A minibinder against an alphaproteobacterial thioesterase domain

The starting design is a 70-residue minibinder that lays its third strand along an exposed strand of the target, a thioesterase domain-containing protein from Alphaproteobacteria. All structures and binding effects here come from computation, and none has been measured.

Target: MSSEYERLLRETAAAIPYLAFLGIRFETAGNELTGVLPYAPDLIGNPLIPALHGGVTAAFLEVTAITGLVWSGLRQGVIAVQAPVILPKTIDLTIDYLRPGTARDAFARARINRSGRRYASVHVEAWQDEPDRPFAQATGHFLMQRG

Starting design: HSSRVVRTYRFSFRARDRDGDRVRVDVEVEVYEDGSVRVDNRPYPEDGNGRPPNFNFWEYSHQALSFLPF

Binder Val37, Val39 and Asn41 make backbone hydrogen bonds with target Tyr97, Ile95 and Leu93, respectively. Farther along the binder, a loop and short helix bring Phe57, Trp58, Ser61 and His62 against the target's helical surface around Tyr18, Gly55 and Glu62. The binder's tail folds over target Tyr97.

The first design combines R38Q and S61R. Arg38 forms a salt bridge with target Asp96 and rests on Thr94, while Ser61 hydrogen bonds to the backbone of target Gly55. If we introduce both, the prediction is much looser binding than at the start. No reliable pose emerges. Losing the charge pair and crowding Gly55 are both plausible causes.

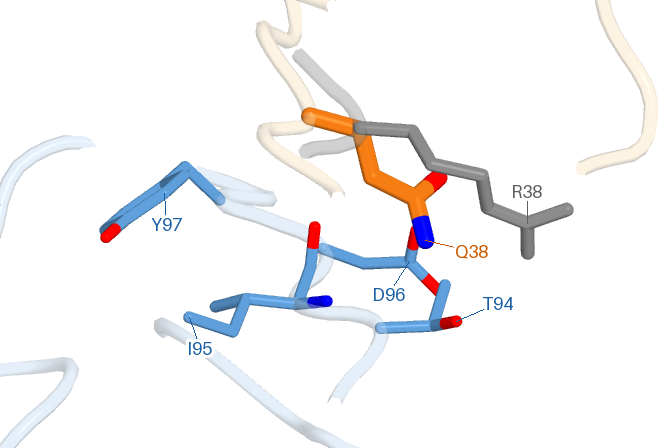
R38Q laid onto the earlier pose near target Thr94, Asp96 and Tyr97, with the old side chain gray, the new one orange and the target blue. In every panel, a dashed line is a polar contact in that particular model; only those that persist from model to model count as bonds in the text.

Next come S61L and F70K, replacing the serine against target Gly55 and the terminal phenylalanine on target Tyr97. This variant will presumably bind far more weakly than the starting design. Its placement is uncertain, but leucine may be too bulky so near the target backbone, and lysine is a poor replacement for a packed ring.

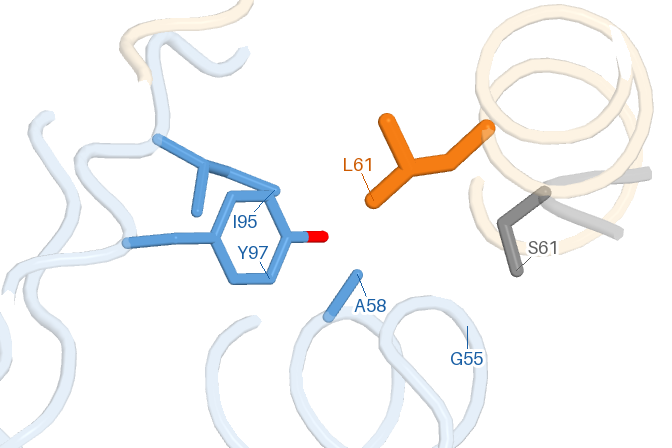
S61L beside target Gly55, Ala58, Ile95 and Tyr97.

S61A alone removes just the hydroxyl that bonds to target Gly55. Under this substitution, the modelled interface becomes weaker, again without a dependable pose. Alanine cannot be too large, which suggests that the hydroxyl itself helps seat the starting design.

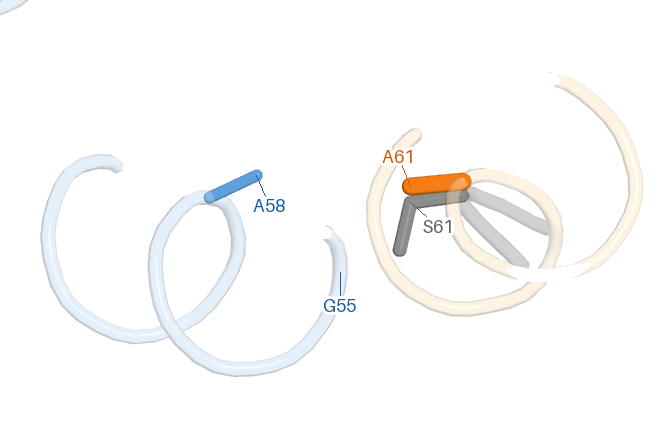
S61A beside target Gly55 and Ala58.

R42Y replaces the salt-bridge partner of target Asp92, and the accompanying E59R changes a residue that only grazes target Tyr18. If these were made, binding would probably be compromised. The model cannot settle on a pose. The lost salt bridge is a reasonable suspect, though either substitution could be responsible.

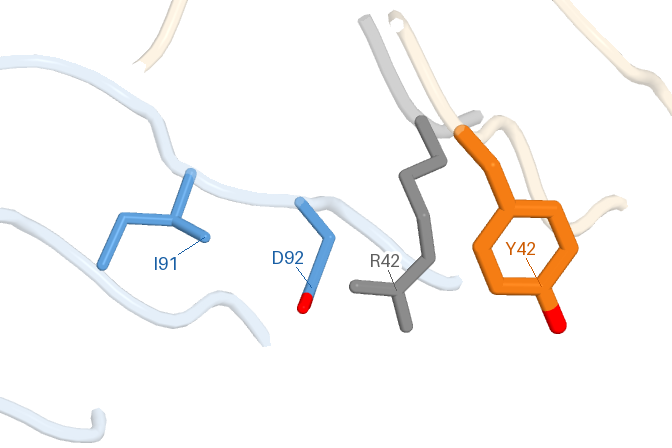
R42Y beside target Ile91 and Asp92.

R18E alters a residue that brushes target Pro88, and R38I removes the arginine paired with target Asp96. For this pair, predicted binding heads sharply downward, with no trustworthy pose. Both designs that give up Arg38 so far fare badly, hinting that Asp96 needs a suitable partner, but neither changes it alone.

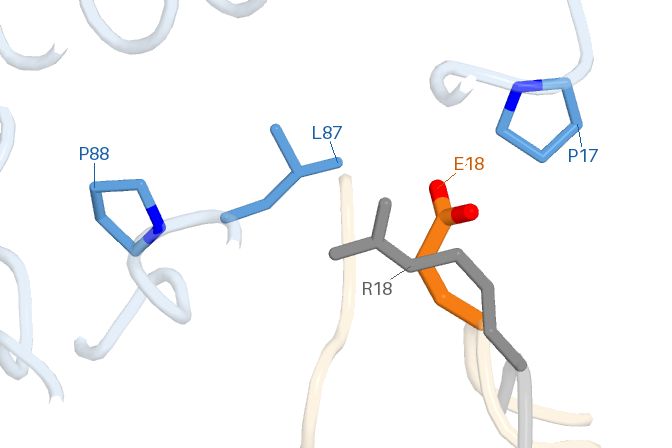
R18E laid onto the earlier pose near target Pro17, Leu87 and Pro88.

H62P replaces a histidine that leans on target His53, near the beginning of the binder's helix. It is expected to raise affinity greatly, and this becomes the best design so far. Pro62 packs against target Tyr18 and Gly55. Binder Trp58 leaves Tyr18 and gains a backbone hydrogen bond to target Glu62, while binder Asn56 bonds to target Thr90 and the backbone of Pro88. Proline is often comfortable in a helix's first turn, and its compact, rigid ring probably helps the preceding loop settle onto the target.

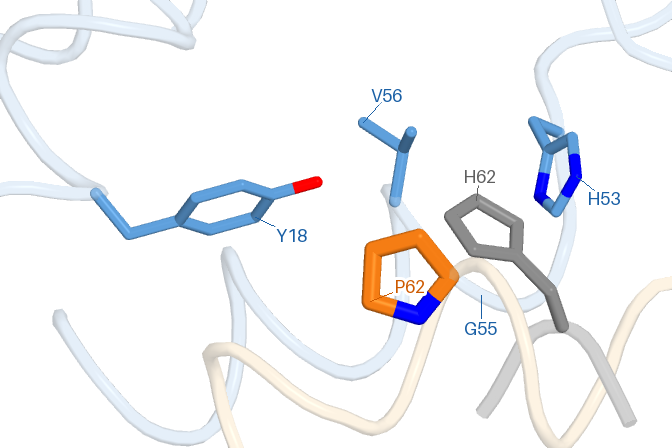
H62P among target Tyr18, His53, Gly55 and Val56.

On that background come D40H and N41I. Asp40 hydrogen bonds to target Thr94, and Asn41 bonds to the backbone of target Leu93. With both introduced, we expect tighter binding, and they join H62P in the best design so far. His40 keeps the Thr94 bond and adds packing, while Ile41 keeps the strand pairing and packs on Leu93. Binder Ser61 gains bonds to the backbone of target Gly55 and Ala59, although binder Phe57 loses packing. Isoleucine suits a strand, and histidine removes a negative charge near target Asp92 and Asp96, so either could be helping.

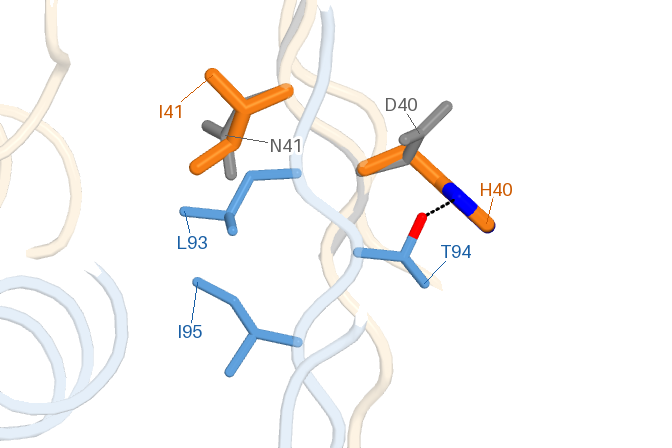
N41I and D40H across from target Leu93, Thr94 and Ile95.

N54S shortens a residue lying on target Lys89, and S61H replaces the serine held against target Gly55 and Ala59. The variant will presumably bind much more weakly than the best design so far. Ser54 still touches Lys89, but His61 finds no stable contact, and binder Pro62 and Ile41 lose their packing on target Gly55 and Leu93. The likeliest reading is that a ring cannot fit at position 61, in line with the arginine and leucine designs.

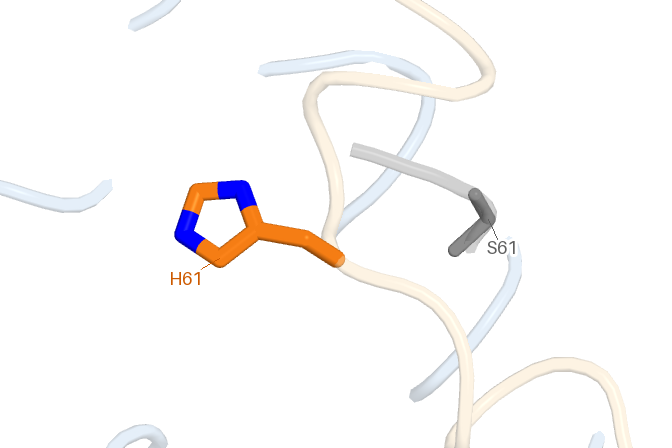
S61H, with the old binder laid onto the new pose and no target residue near enough to draw.

V39L enlarges a strand residue that pairs with target Ile95 and packs on Tyr97. The modelled interface becomes neither stronger nor weaker, so valine stays. Leu39 makes the same contacts, and binder Phe57 regains target Leu93. Either aliphatic side chain seems adequate here.

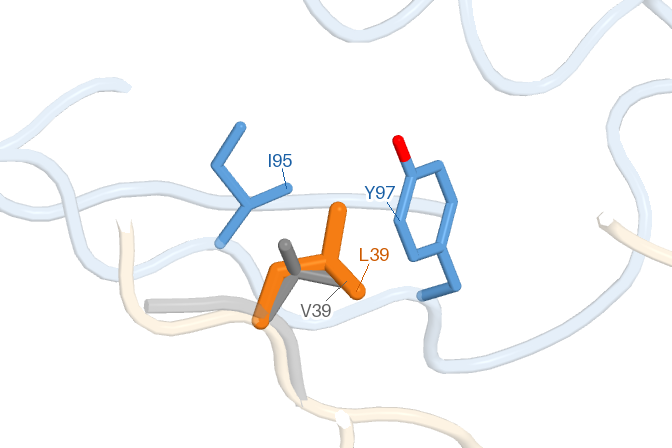
V39L against target Ile95 and Tyr97.

H1F changes the binder's first residue, which now touches and hydrogen bonds to target Asp96. If it were made, binding would probably be about the same, and it is not kept. Phe1 has no lasting contact, so the bond from this chain end apparently contributes little.

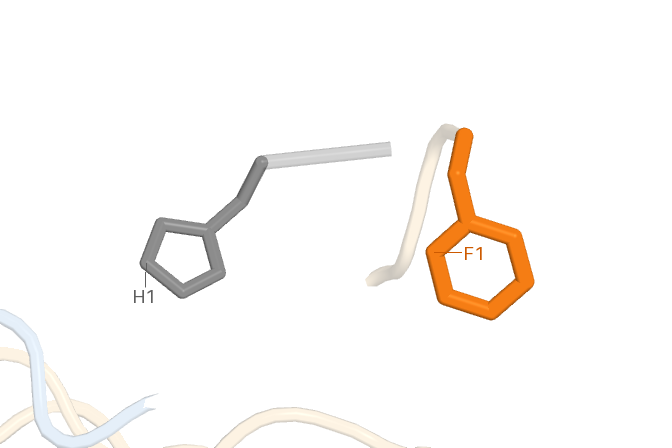
H1F, with the old binder laid onto the new pose and no target residue within drawing range.

R51Q removes a charge from a loop residue with no consistent hold on the target. Predicted binding shows no real movement, and arginine remains. Gln51 is equally unengaged, which probably explains the indifference, and packing on target Leu93 merely passes from binder Ile41 to Phe57.

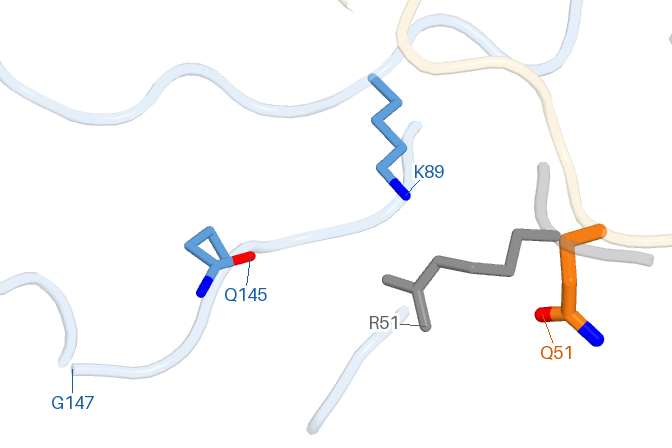
R51Q near target Lys89, Gln145 and Gly147.

F70K now appears alone. In the best design so far, Phe70 packs on target Gly54 and Tyr97 and makes a backbone hydrogen bond with Gly54. The substitution is expected to lower affinity. Lys70 moves to target Ala51 and Pro100, and binder Ser61 loses its hold on target Gly55. A charged side chain seems unable to anchor the tail against the tyrosine ring.

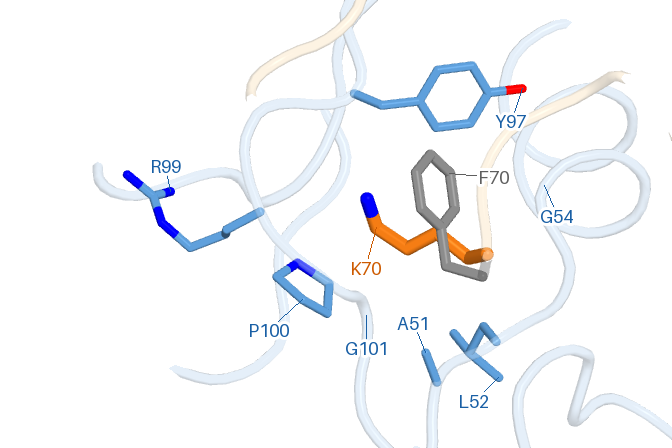
F70K among target Ala51, Gly54, Tyr97 and Pro100.

E59D shortens a residue packed on target Tyr18, while F70E puts an acid in place of the ring on Gly54 and Tyr97. Introducing both gives looser predicted binding. Asp59 only skims target Ile16, and Glu70 shifts to target Gly45 and Asn46. New salt bridges form elsewhere, but binder Arg18 nears the like-charged target Lys89, and binder Val37, Ile41 and Trp58 lose packing. This fits a dislike of charge at position 70, though E59D may share the cost.

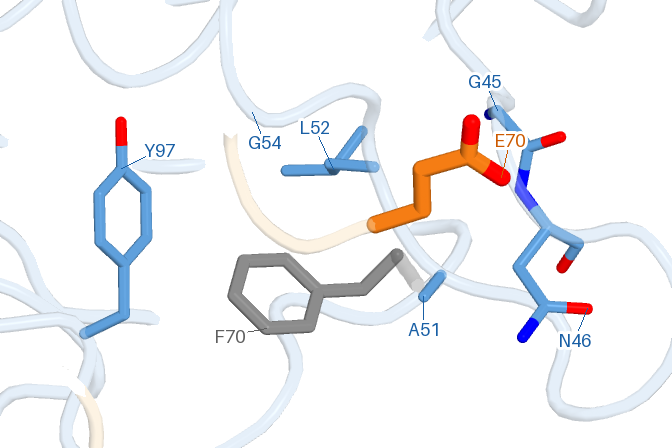
F70E among target Gly45, Asn46, Gly54 and Tyr97.

R38H and F70V change the partner of target Asp96 and the ring on Gly54 and Tyr97. This variant will presumably bind on par with the best design so far, and neither is adopted. His38 hydrogen bonds to Asp96, and Val70 still packs on Tyr97, though without the Gly54 contacts. Each appears to preserve enough of the old role, so neither a salt bridge nor an aromatic ring looks essential here.

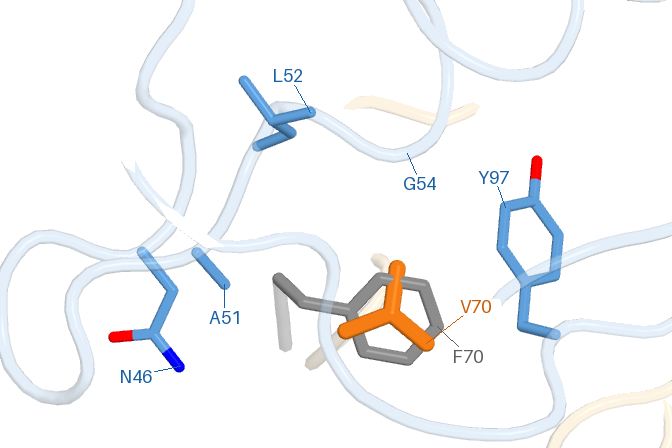
F70V near target Asn46, Gly54 and Tyr97.

N54R lengthens the residue resting on target Lys89. Under it, the computed interface becomes weaker. Arg54 stays on Lys89 and gains a hydrogen bond to target Gln145, but binder Ser61 loses its bond to target Ala59 and Pro62 comes off Gly55. A positive charge beside lysine may disturb the loop and helix by more than the new bond repays.

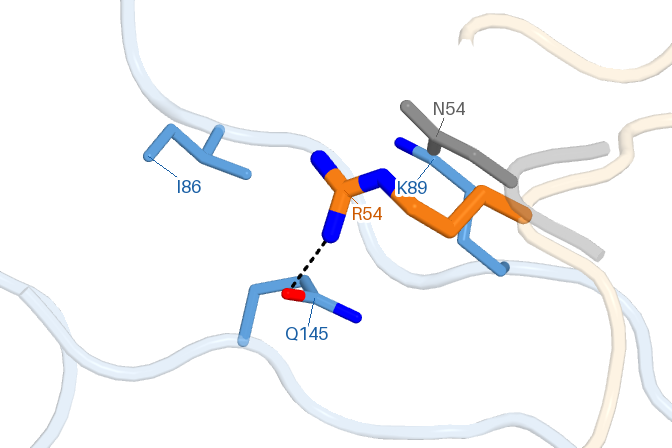
N54R near target Ile86, Lys89 and Gln145.

L68E and F70I replace tail residues that both pack on target Gly54 and Tyr97. Were they made, binding would probably suffer. Glu68 turns toward target Gly45, Asn46 and Ala51, Ile70 makes no persistent contact, and binder Pro69 moves onto Tyr97. Binder Pro62 and Leu65 lose their packing on target Gly55. Since valine was tolerated at 70, the charge at 68 is the likelier cause, although it is never tested alone.

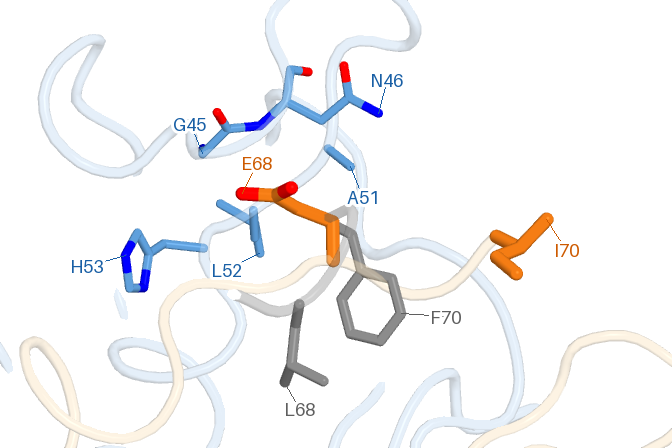
L68E and F70I near target Gly45, Asn46 and Ala51, with the old binder laid onto the new pose.

E30R reverses a charge on the binder's second strand that has no regular target contact, and I41M replaces the isoleucine paired with and packed on target Leu93. Together they are expected to raise affinity, and both are kept. Arg30 makes no steady contact either, and Met41 retains only the backbone pairing. Binder His40 switches from target Thr94 to Asp92, Phe57 packs on target Glu62, and Ser61 loses its hydrogen bonds while staying against Gly55. These contacts do not clearly explain the gain, and neither substitution can claim it alone.

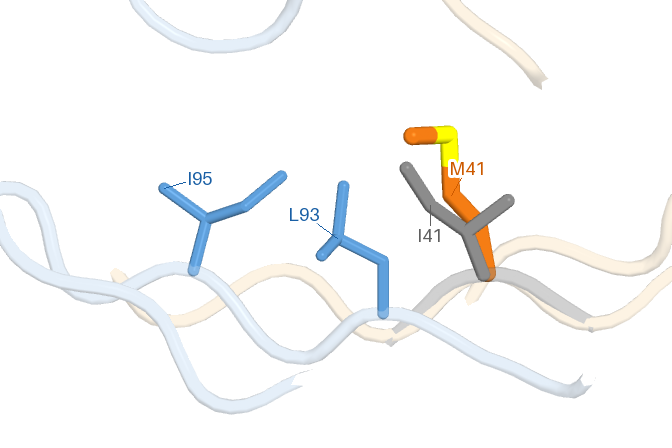
I41M beside target Leu93 and Ile95.

That design is the best overall. It differs from the start by E30R, D40H, N41M and H62P, and is predicted to bind far better, with a confidently modelled interface.

Final design: HSSRVVRTYRFSFRARDRDGDRVRVDVEVRVYEDGSVRVHMRPYPEDGNGRPPNFNFWEYSPQALSFLPF

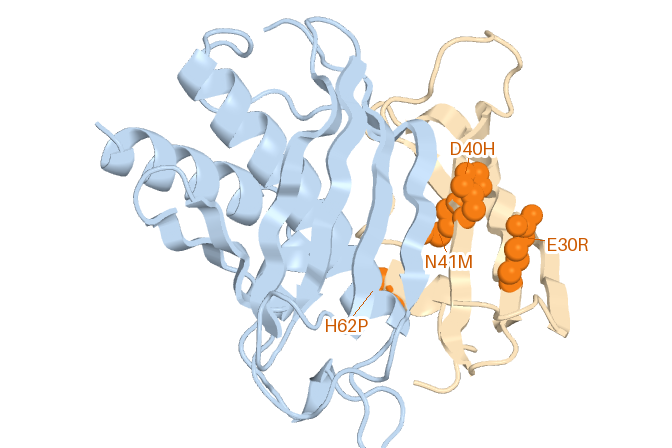
The final complex, with the target pale blue, the binder pale orange and side chains that differ from the start shown as orange spheres.

For this target, the predictions favor a strand paired with Leu93, Ile95 and Tyr97 through binder positions 41, 39 and 37. Valine or leucine serves at 39. Arginine or histidine at 38 suits target Asp96, and the best design combines histidine at 40 with methionine at 41. Against the target's helices, the clearest preference is for proline at binder position 62, with a small serine at 61, even though its hydrogen bonds come and go. Binder Phe57 and Trp58 supply broad packing, the tryptophan reaching target Ile16, Ala59, Val63, Ile66 and Leu87, though neither was varied. The tail does best with nonpolar residues covering target Gly54 and Tyr97: leucine at 68 and phenylalanine, or possibly valine, at 70. The predictions argue against bulk at 61, charge at 68 or 70, and arginine at 54 beside target Lys89.